# Substitutions in a minibinder against a bdelloid protein-tyrosine-phosphatase

Target, a protein-tyrosine-phosphatase from Bdelloidea: MDNIIKTRLINELNANNEELKSLENLLKIQKEKSNKQMINNFEPSIIIEDFLYHGDLAHAIDINLLVDLNIKNIINLCDCQLDEQIKAIFNLLWIQNLEDDFHGNINKYFDQTNQFLFECKEKNEKVLVHCQAGISRSSSIVLAYLIRYNNLSLEKAYEYLLEKRPIAAPNCGFLIQLIRYEKEIKKSKSP

Starting binder, 64 residues: SEREEARSAEVIAKMKGVIEKNGEKMRESESQEEREELAREADRQVKELYDWMMKKDKEDRERQ

Computed backbone of the complex, before any changes:
């Protein structure tokens, strides 16, 4: 892990040694698994069959694709608003003002996006989670769901996500926030 | 026109080439800081392509 990144995580996010060790393990997983090139990106990645799709802005604006996949719900993490036509057809959650950097407080959205995804799952409806390139912001939201509802450690969730979408790569600030979210979830599950 | 469509296709192909080259750099990078900056650059490049396409589509509709 780069010394510049480590220093920023300590000073700006108050990361402790335990969190930095967990992050180092996640970055090793990323490096090992991201060597696989995606064959193509014509369709969003299937994360959970018949339910959870992960993609980019090009997928989110392709109405014919979304209809053909029977996707009815969208979480948009882009800076840009989706067209009025898309808003009229799909059930949309738009998370505005979230930058892909260490200062992005993505953790404050985990409960909201997880509730939205839970409701889609209860209705047996498919959902697309996307940002602009489908690399950092949307990956973090997908990971938050997997650790909350699929009984996976963050490391196992990241291994699983990378197998389905090899370009997934949350920034280190987002990964620290996910490590903290995992710990929060473990505390709430203790008898 | 065919000439305008061919020029538009060239612009789109060039922008997609830039996105592809960025992805290649990201896979080859040994620096986590560089990989994160390249991921943000990918976001910008995809947004630029999208904005160009939406502007072009609006201009075409206004001519009709």
């Amino acid at each position: 892990m780069d010394n510049i990144i480590k220093t920023r995580l300590i000073n700006e996010l108050n990361a402790n040694n335990e969190e930095l060790k967990s992050l180092e393990n996640l970055l090793k997983i990323q490096k090992e698994k991201s060597n696989k090139q995606m064959i193509n990106n014509f369709e969003p990645s299937i994360i959970i069959e018949d339910f959870l799709y992960h993609g980019d802005l090009a997928h989110a604006i392709d109405i014919n694709l979304l209809v053909d996949l029977n996707i009815k719900n969208i979480i948009n993490l882009c800076d840009c608003q989706l067209d009025e036509q898309i808003k009229a057809i799909f059930n949309l959650l738009w998370i505005q003002n979230l930058e892909d950097d260490f200062h992005g407080n993505i953790n404050k959205y985990f409960d909201q996006t997880n509730q939205f995804l839970f409701e889609c799952k209860e209705k047996n409806e498919k959902v697309l989670v996307h940002c602009q390139a489908g690399i950092s912001r949307s990956s973090s939201i997908v990971l938050a769901y997997l650790i909350r509802y699929n009984n996976l450690s963050l490391e196992k969730a990241y291994e699983y996500l990378l197998e389905k979408r090899p370009i997934a790569a949350p920034n280190c600030g987002f990964l620290i926030q996910l490590i903290r979210y995992e710990k929060e979830i473990k505390k709430s599950k203790s008898p | 026109s065919e000439r305008e469509e061919a020029r538009s296709a060239e612009v789109i192909a060039k922008m997609k080439g830039v996105i592809e080259k960025n992805g290649e750099k990201m896979r080859e990078s040994e620096s986590q800081e560089e990989r994160e900056e390249l991921a943000r650059e990918a976001d910008r490049q995809v947004k630029e392509l999208y904005d160009w396409m939406m502007k072009k589509d609006k201009e075409d509709r206004e001519r009709q």

The site mixed hydrophobic and charged surface. The binder's second helix ran from target Asp2 and Ile5, past Asp100, Gln132, Ala133 and Arg137, to Leu57 and Ile61. Its first helix touched target Gln37 and Ile135.

All structures and effects reported here were computed by prediction, and none was measured. Each mutant was made from, and compared with, the best design up to that point, called the reference.

## Asparagine in place of Asp43

The binder was modified with asparagine in place of Asp43, and its predicted affinity fell. In the middle of the second helix, the aspartate had formed a salt bridge with target Arg137 while lying near the like charge of Asp100. Asparagine kept the contacts with target Gln132 and Ala133 and hydrogen-bonded to Asp100, but lost the salt bridge. That pairing was probably worth more than the relief from repulsion.

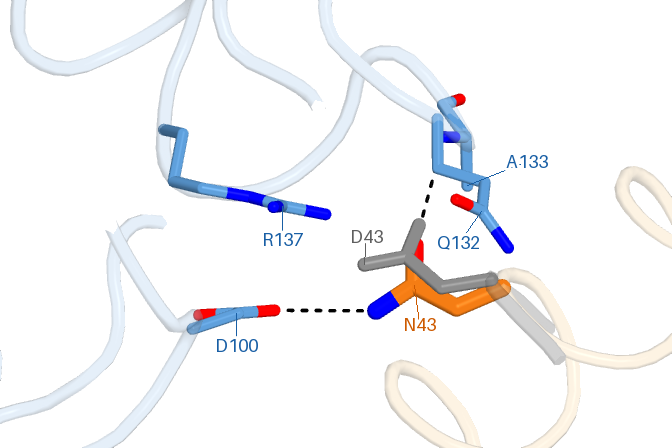
Asparagine (orange) in place of Asp43 (gray), with target Asp100, Gln132, Ala133 and Arg137 in blue. These views use one predicted model apiece and draw its polar contacts as dashes; only those that persist from model to model count as bonds in the text.

## Phenylalanine in place of Arg40

The mutant with phenylalanine in place of Arg40 was predicted to bind worse and was dropped. Arginine, on the second helix, had rested against target Asp100 and hydrogen-bonded to its backbone, whereas phenylalanine found no lasting partner. Binder Tyr50 and Met53 gained contacts, while Gln32 and Glu33 lost some. A rigid aromatic ring may have suited this acidic loop poorly.

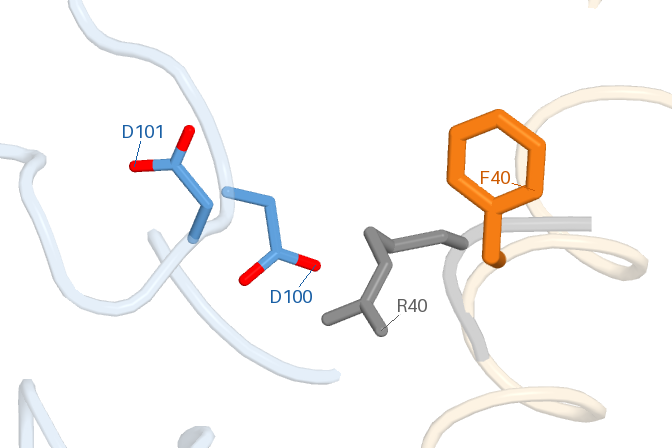
Phenylalanine in place of Arg40, with target Asp100 and Asp101.

## Leucine in place of Arg40

Leucine in place of Arg40 gave predicted binding on par with the reference, which was retained. Leucine lay against target Asp100 without the hydrogen bond, suggesting that the bond was dispensable. Binder Gln32 and Glu33 lost the same contacts as with phenylalanine, so those losses alone were unlikely to explain the earlier decline.

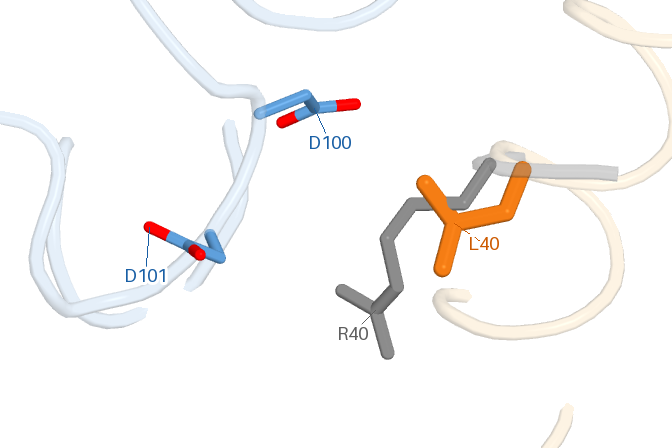
Leucine in place of Arg40, with target Asp100 and Asp101.

## Glutamate in place of Gln64

Incorporating glutamate in place of Gln64 did not alter predicted affinity, and glutamine stayed. Neither side chain made a persistent target contact from the binder's C-terminus, so the added charge probably had little to act on.

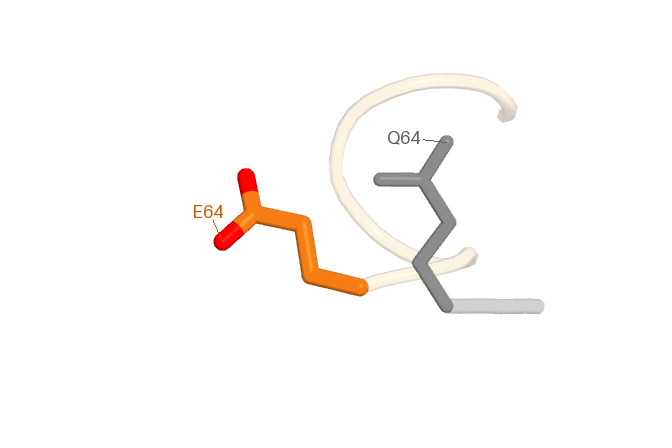
Glutamate in place of Gln64, with no target residue near enough to draw.

## Asparagine in place of Asp57

The complex with asparagine in place of Asp57 was predicted to be tighter, and this mutant became the reference. Late in the second helix, aspartate had made no steady contact, and asparagine only grazed target Ile61.

More changed on the first helix, where binder Lys16 met target Phe42 and hydrogen-bonded to its backbone, and binder Glu20 bonded to the backbone of target Asn41. Some contacts with target Asp2 and Ile5 were lost. The benefit may have come from a shift in pose, since the local contact explained little.

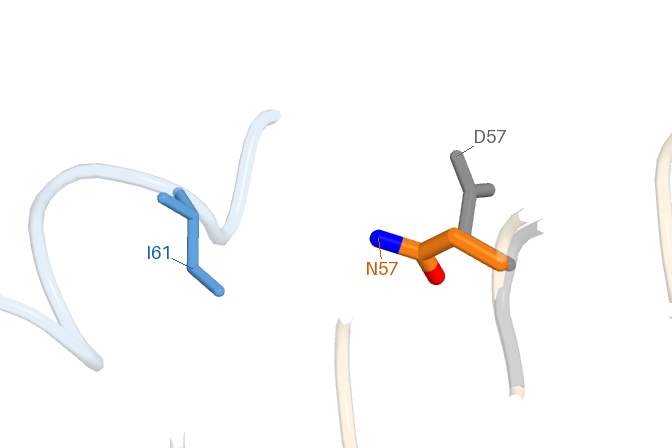
Asparagine in place of Asp57 near target Ile61, with the old binder laid onto the new pose.

## Arginine in place of Glu20

Arginine in place of Glu20 seemed to help predicted binding and was carried forward with Asn57. From the first helix, glutamate had contacted target Asn40 and Asn41; arginine lay instead along Met38 and Ile39 of the same loop. Binder Lys16 traded its hydrogen bond to target Phe42 for one to Asn41, and binder Met26 reached target Ile167. A longer, positive side chain may have suited this loop better, although it formed no salt bridge.

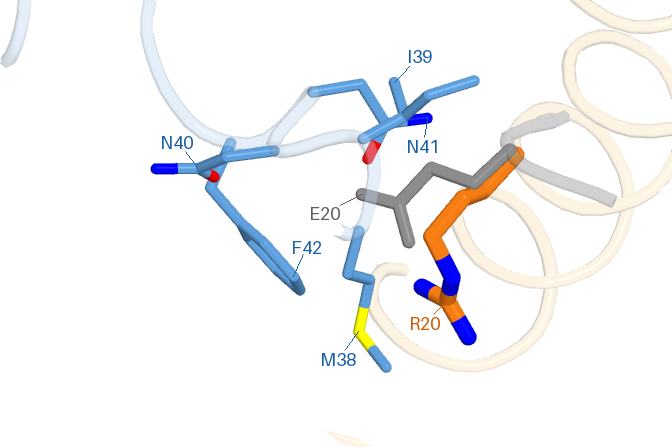
Arginine in place of Glu20, with the target stretch from Met38 to Phe42.

## Lysine in place of Arg27

When lysine was put in place of Arg27, predicted affinity held steady and the reference stood. This first-helix arginine had hydrogen-bonded to the backbones of target Asn35 and Gln37. Lysine kept the Gln37 bond and the packing against target Ile39 and Pro166, so either long, basic residue appeared adequate.

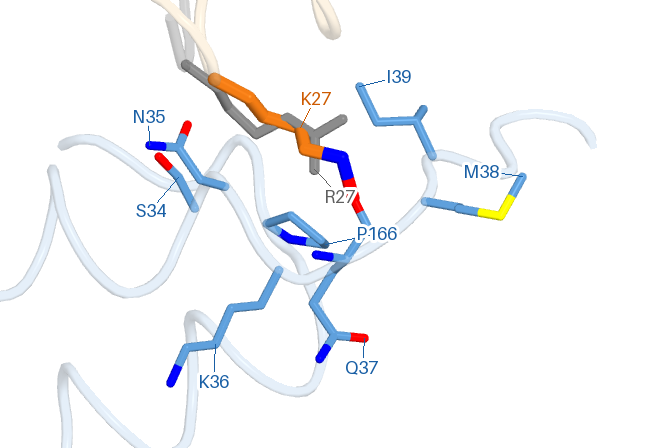
Lysine in place of Arg27, with target Ser34 through Ile39 and Pro166.

## Leucine in place of Glu33

The mutant with leucine in place of Glu33 was predicted to bind better and was kept as the reference. Near the start of the second helix, glutamate had held its negative charge close to target Asp2. Leucine preserved the backbone hydrogen bond to Asp2 and settled against target Ile5. Exchanging repulsion for hydrophobic contact was a plausible cause. Distant changes may also have mattered: binder Ile12 gained contact with target Ala58, Ile61 and Asp62, while some contacts along the target's Met38–Phe42 loop disappeared.

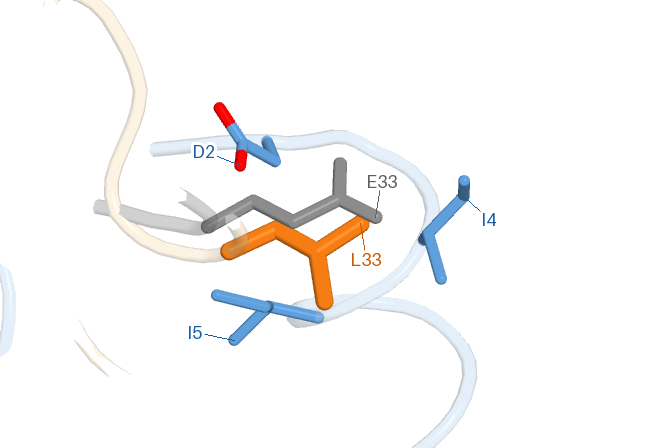
Leucine in place of Glu33, with target Asp2, Ile4 and Ile5.

## Valine in place of Ile12

Valine in place of Ile12 left modelled binding level with the reference and was not adopted. The shorter side chain, on the first helix, still met target Ala58 and Ile61 but no longer reached Asp62, suggesting that this last contact added little.

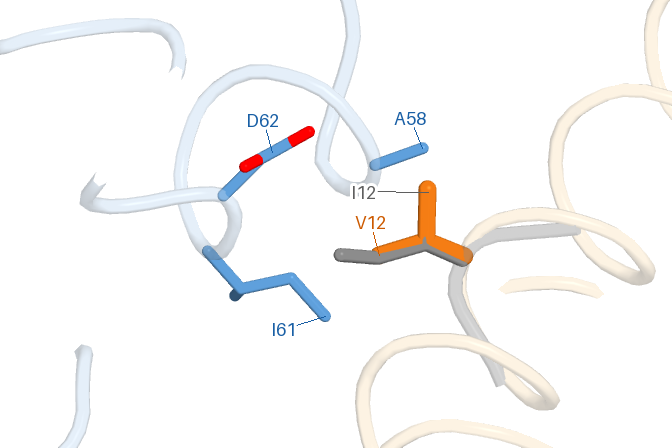
Valine in place of Ile12, with target Ala58, Ile61 and Asp62.

## Aspartate in place of Gln32

Introducing aspartate in place of Gln32 left computed affinity about the same, so glutamine remained. At the start of the second helix, it had nestled against target Ile5, Leu27 and Cys172. Aspartate gave up that packing and formed a salt bridge with target Lys31, but also approached the like charge of Asp2. These effects may have cancelled.

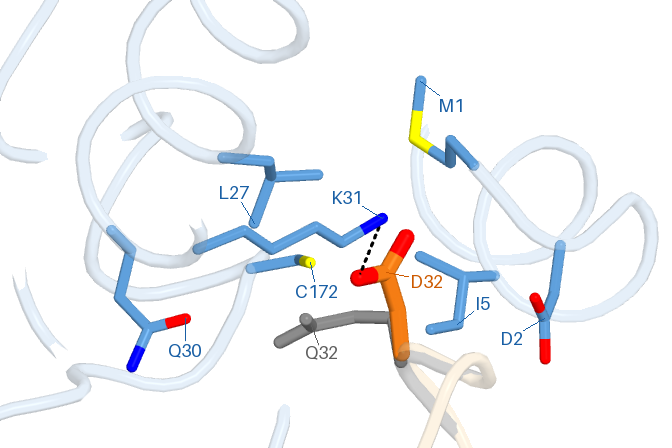
Aspartate in place of Gln32, with target residues including Asp2, Ile5, Leu27, Lys31 and Cys172.

## Glutamine in place of Glu24

The complex with glutamine in place of Glu24 was predicted to be about as tight as the reference, which stayed. The first-helix glutamate had leaned on target Ile39, and glutamine merely brushed it. Neither the charge nor that packing appeared important.

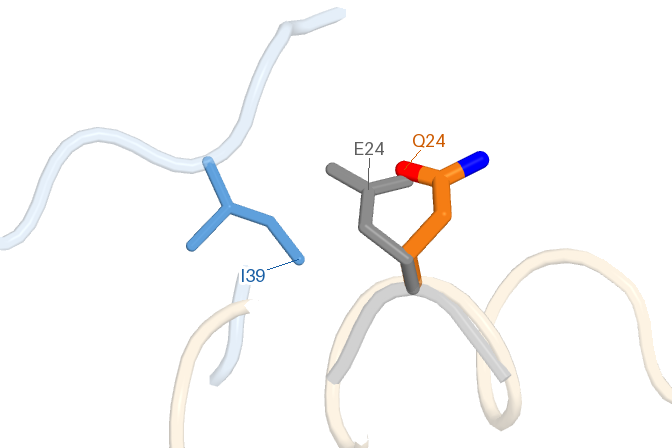
Glutamine in place of Glu24, with target Ile39.

## Methionine in place of Arg40

Methionine in place of Arg40 seemed to do nothing for predicted binding and was set aside. It lacked arginine's hydrogen bond to target Asp100 and made only faint contact there. Together with leucine, this suggested that phenylalanine's penalty came from its shape or bulk more than from losing hold of Asp100.

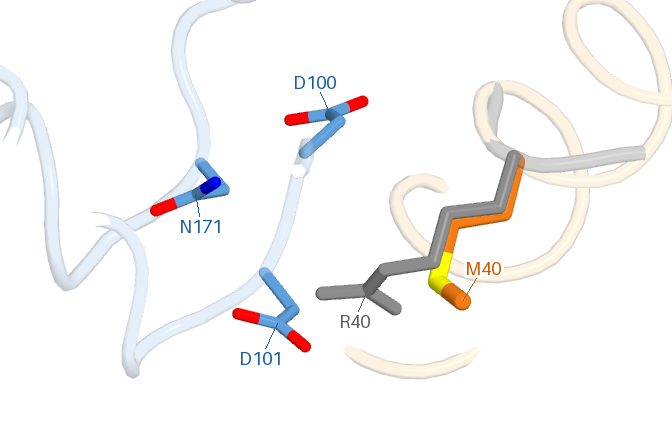
Methionine in place of Arg40, with target Asp100, Asp101 and Asn171.

## Tyrosine in place of Leu33

The binder was given tyrosine in place of Leu33, and its expected affinity held steady, so leucine was retained. Tyrosine kept the contacts with target Asp2 and Ile5 and also reached Ile4. Both residues were uncharged and covered Ile5, which may have been all this position needed.

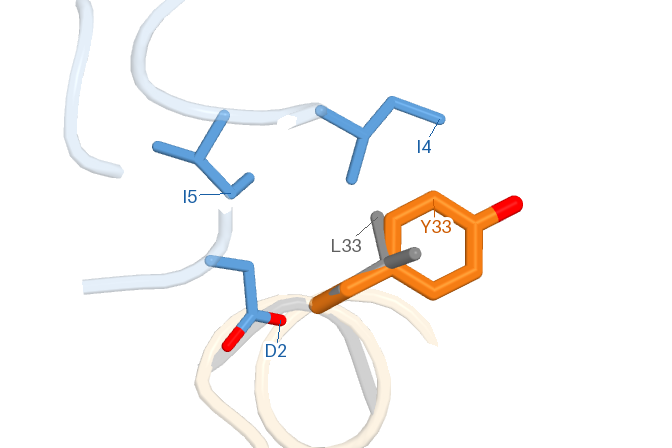
Tyrosine in place of Leu33, with target Asp2, Ile4 and Ile5.

## Lysine in place of Arg20

The mutant with lysine in place of Arg20 showed neither gain nor loss in predicted binding and was not kept. In the reference, arginine now hydrogen-bonded to and rested on target Asn41, whereas lysine only skimmed Ile39 and Asn41. The earlier gain here may therefore have owed more to replacing glutamate's charge than to any particular arginine contact.

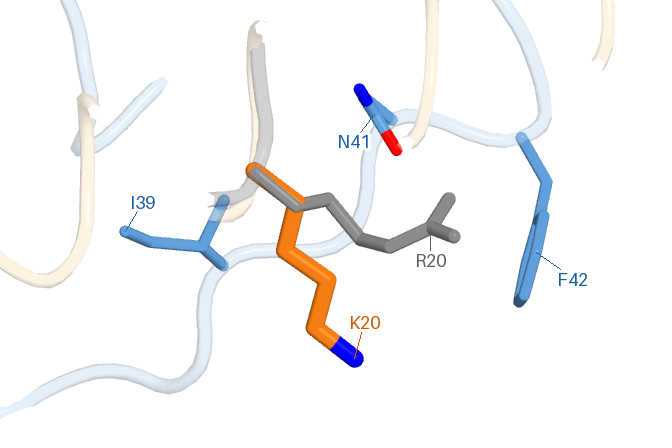
Lysine in place of Arg20, with target Ile39, Asn41 and Phe42.

## Glutamine in place of Arg35

Glutamine in place of Arg35 was predicted to bind on par with the reference, which was unchanged. Both side chains scarcely reached target Gln30 from the second helix, consistent with a peripheral position.

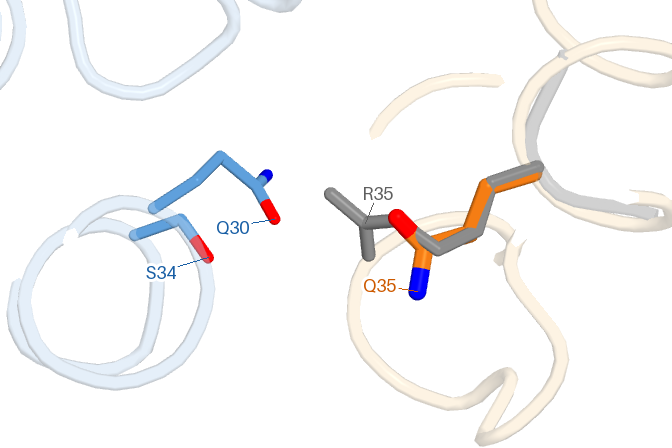
Glutamine in place of Arg35, with target Gln30 and Ser34.

## The final design

The best design carried asparagine in place of Asp57, arginine in place of Glu20 and leucine in place of Glu33. It was predicted to bind far better than the start, with a confidently modelled interface.

Final binder: SEREEARSAEVIAKMKGVIRKNGEKMRESESQLEREELAREADRQVKELYDWMMKKNKEDRERQ

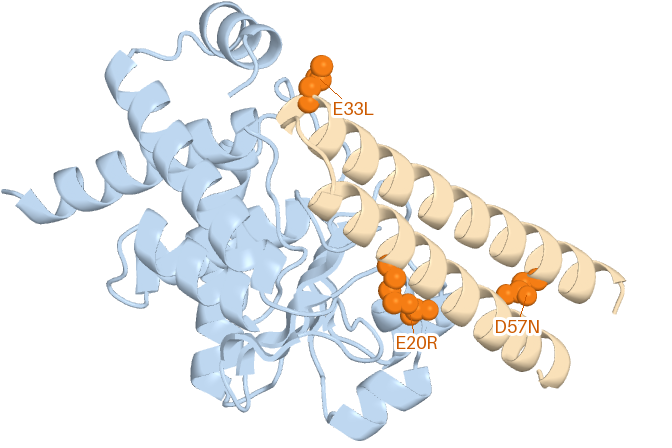
The final complex, with the target pale blue, the binder pale orange and the substituted side chains as orange spheres.

## What the predictions favored

On the binder's second helix, the predictions favored aspartate at 43, paired with target Arg137, and an uncharged, hydrophobic side chain at 33 against target Ile5. On the first helix, they favored arginine or lysine at 20, beside the target's Met38–Phe42 loop, and accepted either at 27. Asparagine was preferred to aspartate at 57, probably indirectly.

Hydrophobic residues made much of the remaining modelled interface. Binder Ile12, Met15, Val46, Tyr50 and Met53 covered the patch around target Leu57, Ala58 and Ile61, while binder Met26 and Ala39 met target Ile135. Of these positions only 12 was varied, and valine served equally well.

The predictions argued against neutralizing Asp43, putting phenylalanine at 40, or restoring the acidic residues at 20, 33 and 57. Removing an acid was no general remedy: it made no difference at 24, and it lowered predicted affinity at 43, where the charge had a partner on the target.